# Mutating a nanobody against a Paenibacillus antitoxin protein

The target is the antitoxin Xre/MbcA/ParS-like toxin-binding domain-containing protein from Paenibacillus.

Target sequence: MRDIYLKEFKPENWANMVQIYQERYAQVDPAIRAKVVESKIPKEIQIVLLPDMGEYLLTWMDRKVPALGNETPLDYLKSEEGTKALKAAILRMPR

Starting nanobody, numbered sequentially rather than by an antibody scheme: EVQLVESGGGLVQPGGSLTLSCAASGSTVVKYIMAWYRQAPGKKRELVAGIKINGSTDYMDSVKGRFTISRDNAKNSVYLQMNSLRAEDTAVYYCAARDLFSREYGYWGQGTLVTVSS

Predicted complex (target, then binder):
Amino acid sequence: MRDIYLKEFKPENWANMVQIYQERYAQVDPAIRAKVVESKIPKEIQIVLLPDMGEYLLTWMDRKVPALGNETPLDYLKSEEGTKALKAAILRMPR
Amino acid sequence: EVQLVESGGGLVQPGGSLTLSCAASGSTVVKYIMAWYRQAPGKKRELVAGIKINGSTDYMDSVKGRFTISRDNAKNSVYLQMNSLRAEDTAVYYCAARDLFSREYGYWGQGTLVTVSS
Repeated sequence: MRDIYLKEFKPENWANMVQIYQERYAQVDPAIRAKVVESKIPKEIQIVLLPDMGEYLLTWMDRKVPALGNETPLDYLKSEEGTKALKAAILRMPR
Repeated sequence: EVQLVESGGGLVQPGGSLTLSCAASGSTVVKYIMAWYRQAPGKKRELVAGIKINGSTDYMDSVKGRFTISRDNAKNSVYLQMNSLRAEDTAVYYCAARDLFSREYGYWGQGTLVTVSS
């Protein structure tokens, strides 16, 4: 799964998604945002995922995800290529 | 893989109320987008209400203000409170779930019958 996502990753698509989510991210409950800000999750990923997932984002980061080949999002984040692959996978999520 | 079982259907008079329950097993409801669908005889299945992972809800226009979807993570269950019932609400009601990466609901219960008749 990682190689497929990495080949799909386009930085401009990710940057556009981050921009789209800025307003929704700002509207998230500040208490929930504060819990996630202290995490090791990259800020851009927080911006894109927190509005839809809420606090479950913290749990999801350490769960095996079938769409990620039964690896965790934290496993992807261990490398620069894994991080790009994770961003590409996030862009596939239905809105 | 999540398994869903609906309950709470029955016969009710117009203007009455029912609460439908959807008990989940095999996985937690907290990681799914959950919905209630209904299907009347001879009609297409239609989305009634949805609840997203963040807790936000949406409803079809004809049930807004009358129906409320909710989720109880501790009981691993989803509910549909149906008030001010009408004959047009008569249908088999289905609980459905999809994960974040699916465009369609892949997990369905067997349904519970709601009949609204005087």

Nothing here has been measured: the structures and binding outcomes are all computed predictions.

## CDR1 and CDR2 around target Asp52 and Tyr56

The first mutant combines K31I and N54V. Binder Lys31 in CDR1 rests against target Tyr56, near the like charge of target Arg63. Binder Asn54 in CDR2 hydrogen-bonds to the backbone of target Pro51 and lies against target Asp52, pairing with it backbone to backbone. After these mutations, the predicted affinity is about the same, so the starting design remains the incumbent.

Ile31 makes no lasting contact, and Val54 gives up the hydrogen bonds to lean on target Met53. Binder Val30 shifts from target Tyr56 to Trp60, while binder Tyr32 reaches target Asp52 and Met53. The new packing may offset the lost polar contacts.

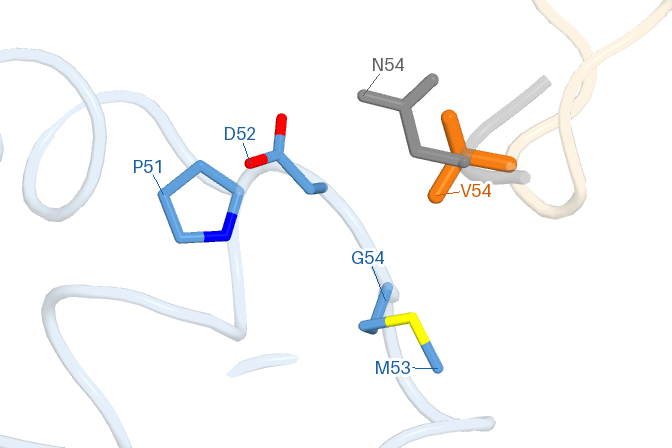
N54V beside target Pro51, Asp52 and Met53, with the old side chain gray, the new one orange and target residues blue. Dashes in these pictures mark polar contacts in a single prediction; the discussion ignores those that don't recur across predictions.

I53P replaces binder Ile53, which sits against target Met53 and Tyr56. This variant is predicted to engage the target less strongly than the incumbent does. It has no reliable modelled pose, so any explanation is tentative. Proline restricts the backbone and has a shorter reach than isoleucine, which may not suit this version of CDR2.

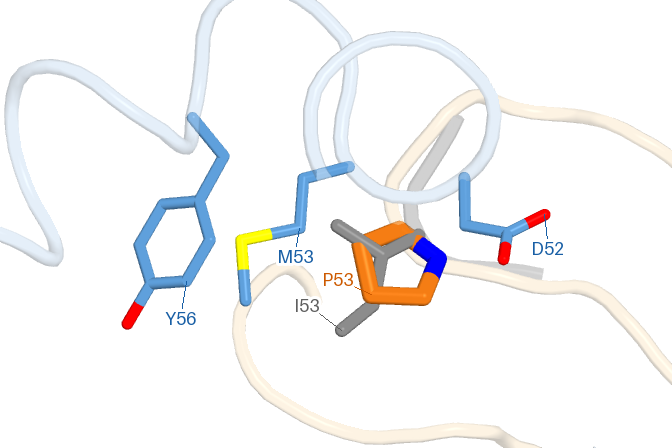
I53P with target Asp52, Met53 and Tyr56.

## CDR3 and the patch around target Met93

F101M changes a CDR3 ring that nestles among target Trp60, Val65, Ala67, Ala89 and Met93. The computed outcome is a loss of binding. The mutant cannot be placed with confidence, but since methionine is also hydrophobic, the pocket may need the shape of a flat, rigid ring too.

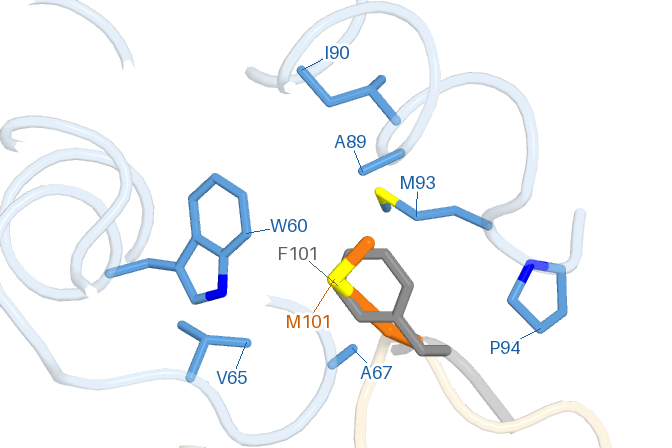
F101M among target Trp60, Val65, Ala67, Ala89 and Met93.

Next door, L100P replaces binder Leu100, which touches target Met53 and Met93. Set against the incumbent, the prediction comes out worse. No dependable pose emerges. Proline plausibly removes the reach needed to meet those methionines while also constraining the loop.

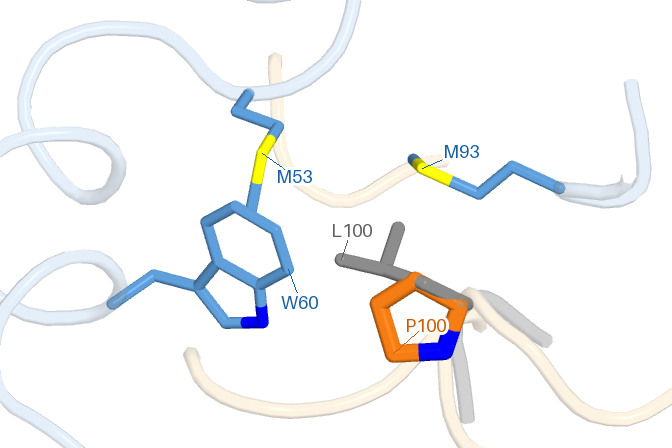
L100P with target Met53, Trp60 and Met93.

L100V puts a shorter, branched side chain in place of the same methionine-facing leucine. This is predicted to make the nanobody a looser binder than the incumbent. Its contacts are uncertain, but valine keeps the hydrophobic character, so leucine's length or branching pattern probably matters.

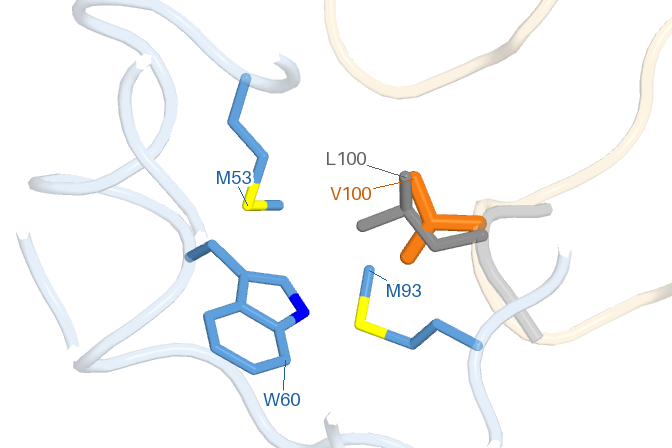
L100V with target Met53, Trp60 and Met93.

V30Y with L100Y introduces tyrosines at binder Val30, which touches target Tyr56, and at Leu100 beside the target methionines. Incorporating the pair is expected to reduce affinity. The binding geometry is unresolved. Crowding by the larger rings is possible, though neither mutation can be blamed individually.

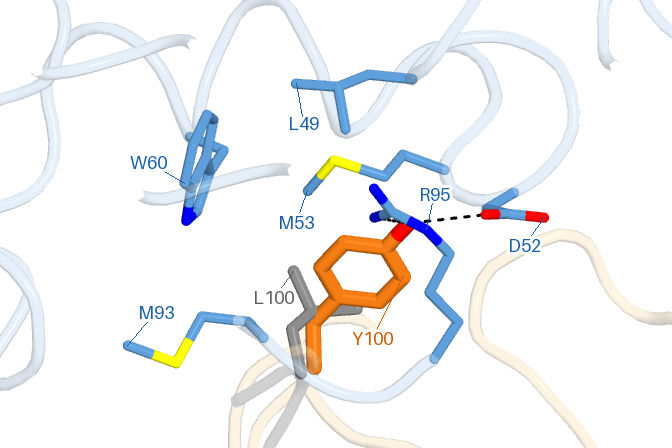
L100Y near target Asp52, Met53, Trp60 and Met93.

R98I and F101G alter binder Arg98, which only grazes target Pro94, and the pocket-filling Phe101. After these mutations, the predicted affinity is far lower, and there is no trustworthy pose. Glycine removes the whole ring and loosens the backbone, making it a natural suspect, but R98I may contribute.

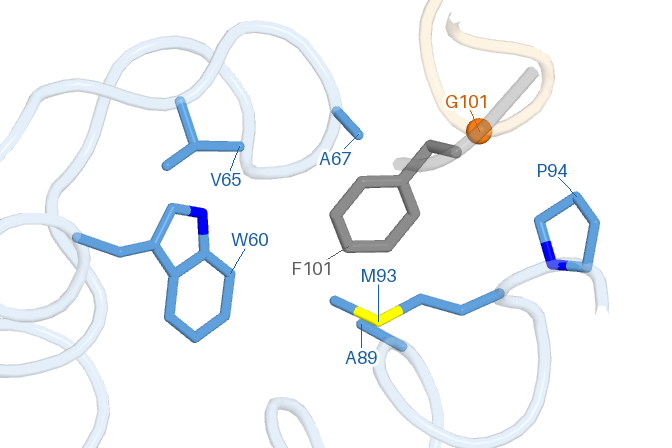
F101G, laid onto the earlier design's pose, with target Trp60, Val65, Ala67, Ala89 and Met93.

## CDR2 along the target backbone

N54S shortens binder Asn54, the residue hydrogen-bonded to the backbone at target Pro51 and Asp52. This variant is predicted to engage the target far more strongly than the starting design, and it becomes the incumbent.

Ser54 hydrogen-bonds to the backbone of target Pro51 and Asp52, retains the main-chain pairing with Asp52, and fits against Asp52 and Met53. Its neighbours join in: binder Lys52 forms a salt bridge with target Asp52, and binder Ile53 gains a main-chain hydrogen bond to the same residue. A small side chain with a hydroxyl seems to let the whole loop settle closer.

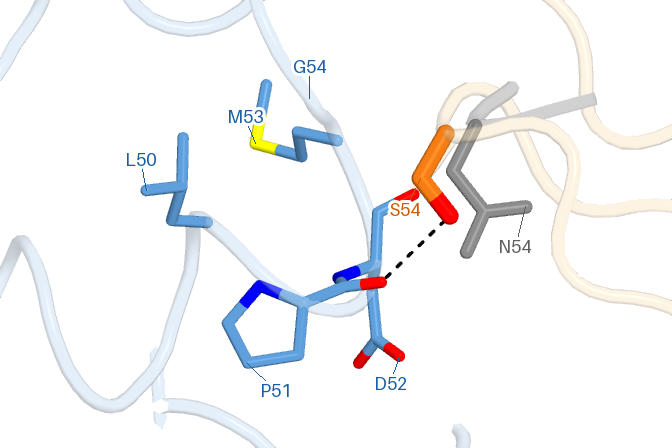
N54S along target Leu50 to Gly54.

S54F with R98W puts large aromatics in place of that backbone-bonding serine and of binder Arg98, at the fringe of target Pro94. The computed outcome is a large loss of binding, with no credible placement. Phenylalanine lacks the hydroxyl and may be too bulky here, although its effect cannot be separated from the tryptophan's.

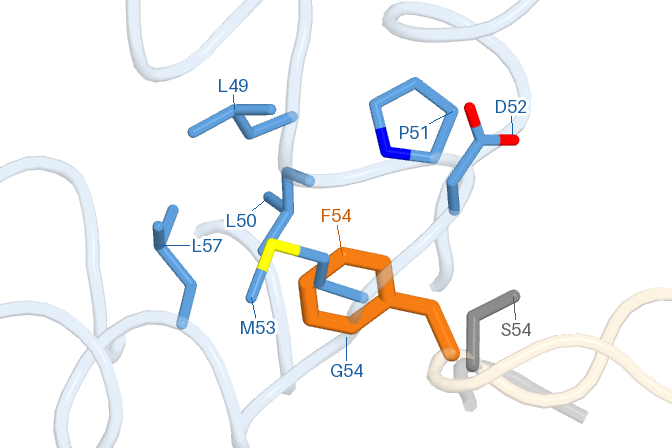
S54F, laid onto the earlier design's pose, with target Leu49 to Gly54 and Leu57.

The next mutant pairs I33V with I53P. Binder Ile33 has no stable target contact, while binder Ile53 touches target Met53 and Tyr56 and pairs with the backbone of target Asp52. Compared with the incumbent, the prediction is better, and both mutations are carried forward alongside N54S.

Val33 still makes no steady contact, and Pro53 keeps only target Met53. However, binder Lys52 gains a hydrogen bond to the backbone of target Arg95, and binder Leu100 trades a contact with target Trp60 for one with Tyr56. Proline may hold the loop in a useful shape. Since I53P alone hurt the starting design, any such benefit apparently depends on Ser54, Val33 or both.

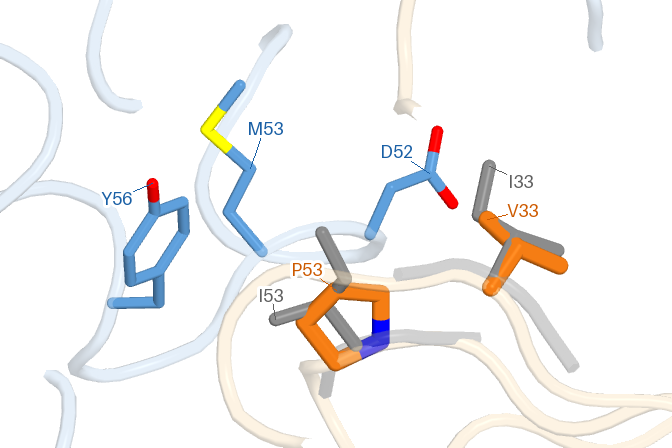
I53P and I33V with target Asp52, Met53 and Tyr56.

## The loops that meet at target Tyr56

L100P returns in this new background, where binder Leu100 contacts target Met53, Tyr56 and Met93. It is predicted to make the nanobody a far looser binder than the incumbent. Pro100 only brushes target Met93 and Pro94, and binder Phe101 exchanges target Val65 for Ile90. Proline appears both to give up leucine's packing and to disturb the neighbouring ring.

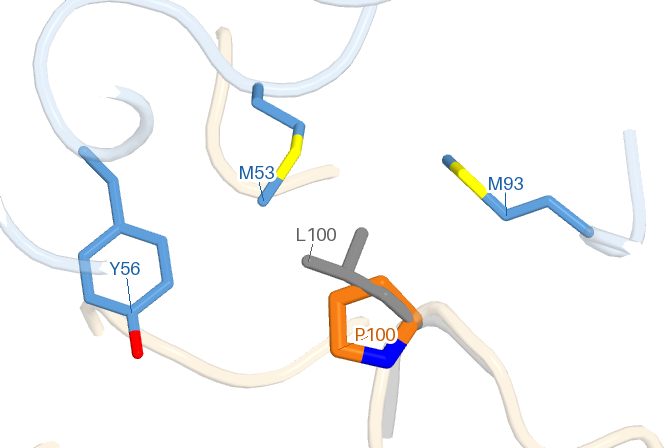
L100P with target Met53, Tyr56 and Met93.

K31E with S54A reverses the charge of binder Lys31, which lies on target Tyr56, and removes the hydroxyl linking binder Ser54 to target Pro51 and Asp52. Incorporating both is expected to reduce affinity.

Glu31 keeps the tyrosine contact and adds a salt bridge to target Arg63. Ala54 retains its packing and main-chain pairing but loses the side-chain hydrogen bonds, and binder Leu100 leaves target Tyr56. The missing hydroxyl is a plausible cause, though this pair alone cannot establish that.

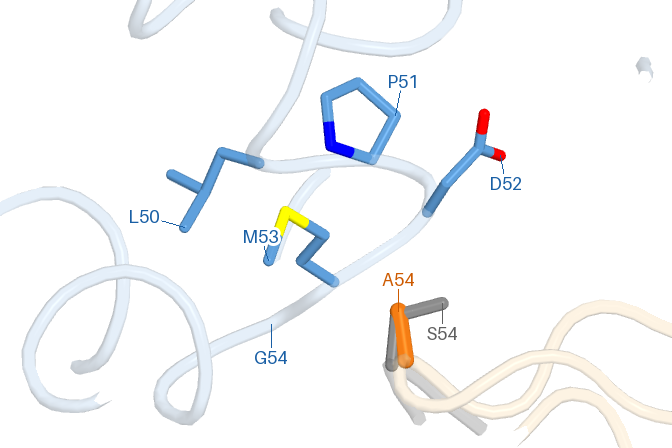
S54A along target Leu50 to Gly54.

K31E by itself changes only the lysine resting on target Tyr56. After this mutation, the predicted affinity is about the same, and the incumbent stays. Glu31 again touches target Tyr56 and bridges to target Arg63, so the salt bridge brings no evident benefit, perhaps because water competes for those charges. This points to S54A as the source of the previous loss.

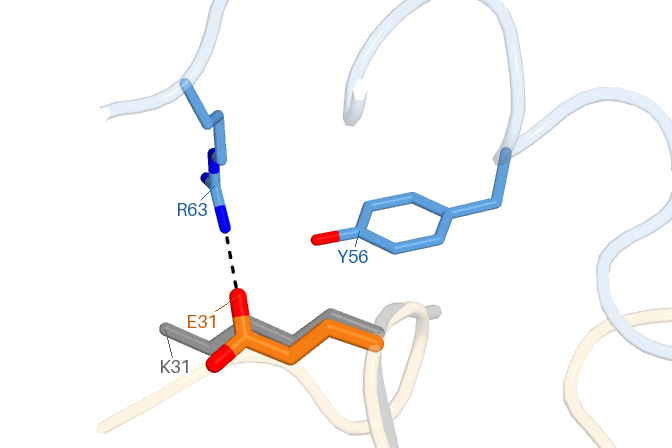
K31E with target Tyr56 and Arg63.

V30S makes binder Val30, another partner of target Tyr56, smaller and polar. The variant is predicted to engage the target less strongly than the incumbent does. Ser30 hardly reaches the tyrosine, suggesting that valine's nonpolar contact with the ring is worth keeping.

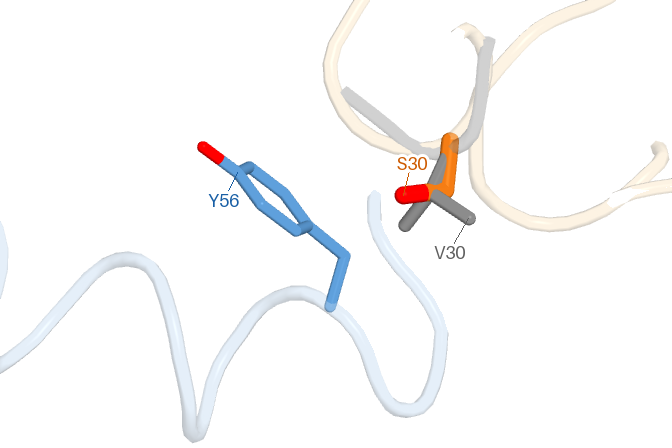
V30S beside target Tyr56.

V30S and S54A together remove that valine from target Tyr56 and the binder hydroxyl from the target backbone. The computed outcome is a large loss of binding. Ser30 only skims the tyrosine, Ala54 lacks serine's side-chain hydrogen bonds, and binder Phe101 shifts from target Val65 to Ile90. The drop exceeds that of V30S alone, consistent with penalties accumulating across the two loops.

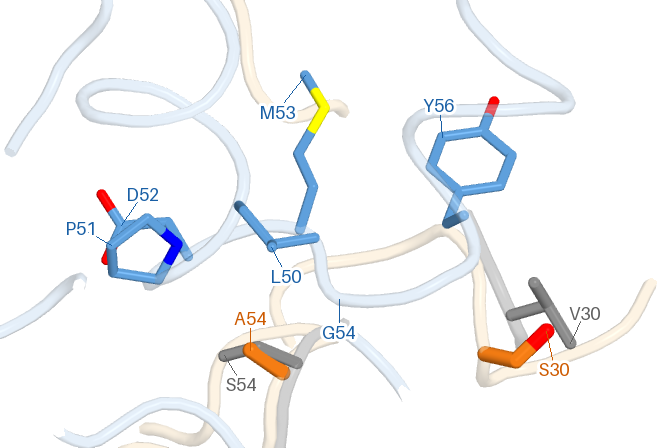
S54A and V30S with target Leu50 to Gly54 and Tyr56.

## The CDR2 turn against target Met53

P53M replaces binder Pro53, which touches target Met53, with a long, flexible residue. Against the incumbent, the prediction is worse. The new methionine contacts target Met53 and Tyr56 and regains the main-chain bond to target Asp52, but binder Leu100 loses target Tyr56. Proline's rigidity, or the room it leaves for leucine, may be worth more than the added contacts.

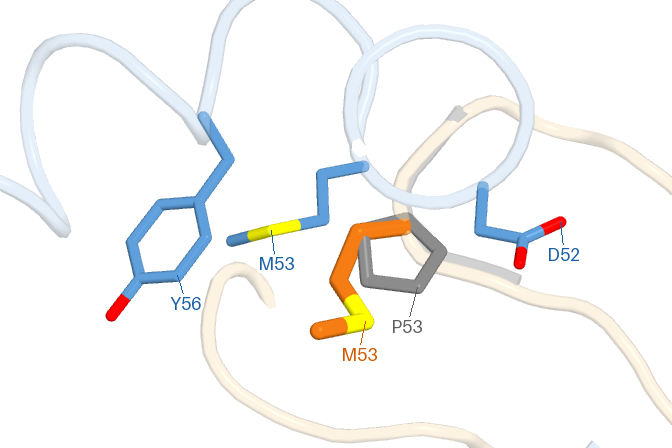
P53M with target Asp52, Met53 and Tyr56.

S54M puts methionine where binder Ser54 hydrogen-bonds to target Pro51 and Asp52. This is predicted to make the nanobody a much looser binder than the incumbent.

Met54 spreads along target Pro51 to Gly54 and keeps the main-chain pairing, but the hydroxyl's bonds are gone. Binder Val30 and Leu100 lose target Tyr56, binder Pro53 loses target Met53, and binder Phe101 picks up target Ile90. The extra bulk probably wedges the surrounding loops away.

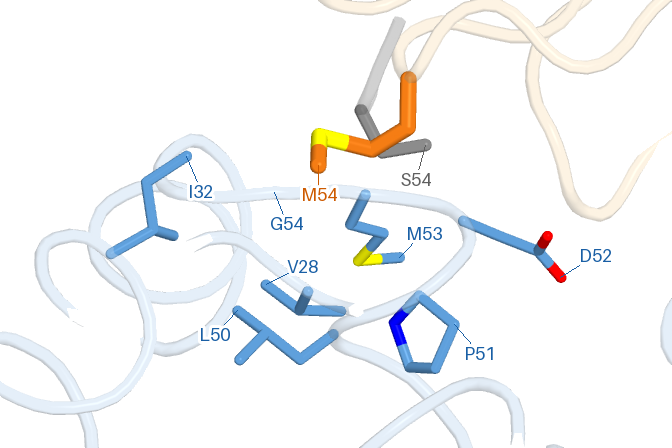
S54M with target Leu50 to Gly54, Val28 and Ile32.

## The CDR3 tip near target Trp60

P53T with L100I changes binder Pro53, on target Met53, and binder Leu100, on target Met53, Tyr56 and Met93. Incorporating them is expected to reduce affinity sharply.

Thr53 hydrogen-bonds to the backbone of target Asp52 and Met53 and touches target Tyr56, while binder Ser54 adds a main-chain bond to target Met53. Ile100 keeps the target methionines but swaps Tyr56 for Trp60. These contacts do not explain so large a loss, and either mutation could be responsible.

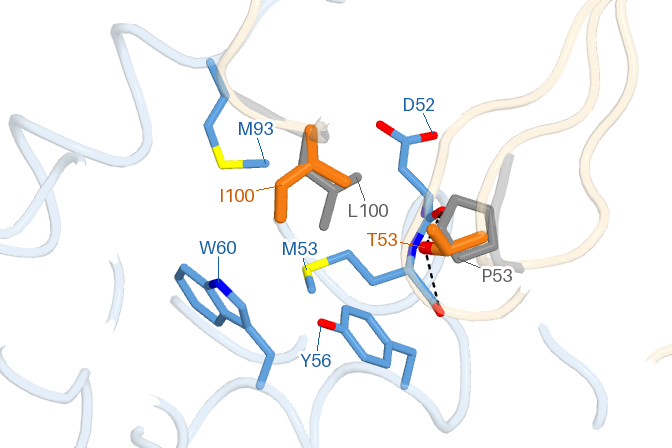
L100I and P53T with target Asp52, Met53, Tyr56, Trp60 and Met93.

F101Y adds a hydroxyl to the binder ring enclosed by target Trp60, Val65, Ala67, Ala89 and Met93. After this mutation, the predicted affinity is far lower. Tyr101 touches only target Val65, Pro66 and Ala67, and binder Leu100 loses target Met93. The nonpolar pocket probably cannot accommodate the hydroxyl, displacing the ring toward the adjacent target loop.

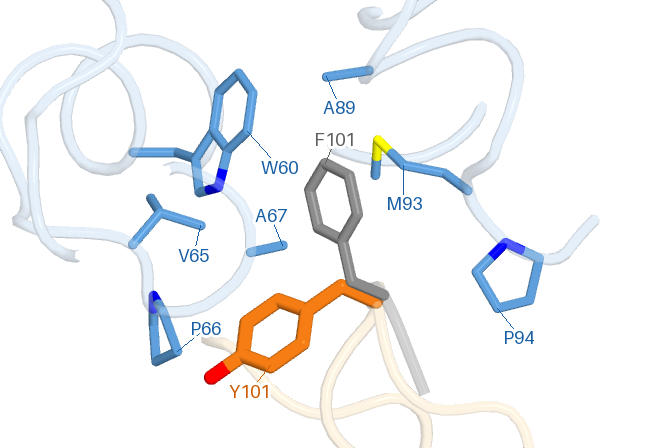
F101Y with target Trp60, Val65, Pro66, Ala67, Ala89 and Met93.

## The whole interface

The best design carries I33V, I53P and N54S. It is predicted to bind far better than the start, with a confidently modelled interface.

Final sequence: EVQLVESGGGLVQPGGSLTLSCAASGSTVVKYVMAWYRQAPGKKRELVAGIKPSGSTDYMDSVKGRFTISRDNAKNSVYLQMNSLRAEDTAVYYCAARDLFSREYGYWGQGTLVTVSS

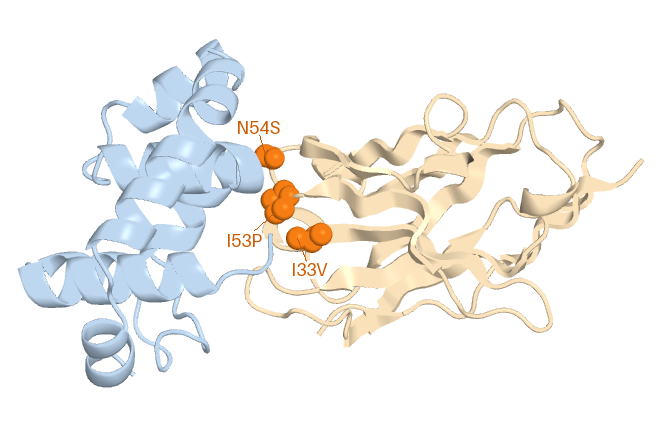
The whole final complex, with the target pale blue, the binder pale orange and side chains that differ from the start as orange spheres.

The predictions favor a binder that combines close backbone hydrogen bonding with well-fitted hydrophobic packing. At binder position 54, they prefer serine, whose small hydroxyl side chain reaches target Pro51 and Asp52. With Ser54 and Val33 present, they favor proline at 53. Binder Lys52 supports this loop through target Asp52 and Arg95 despite the nearby like charge of target Arg24, though no mutant tests its contribution.

On the hydrophobic side, they favor binder Phe101 in the pocket lined by target Trp60 and Met93, binder Leu100 across target Met53, Tyr56 and Met93, and binder Val30 against target Tyr56. Binder position 31 is more forgiving and accepts either charge.

The binder changes they argue against are bulk or loss of the hydroxyl at 54, serine at 30, and shortening Leu100. They also discourage replacing Phe101, even with something as similar as tyrosine.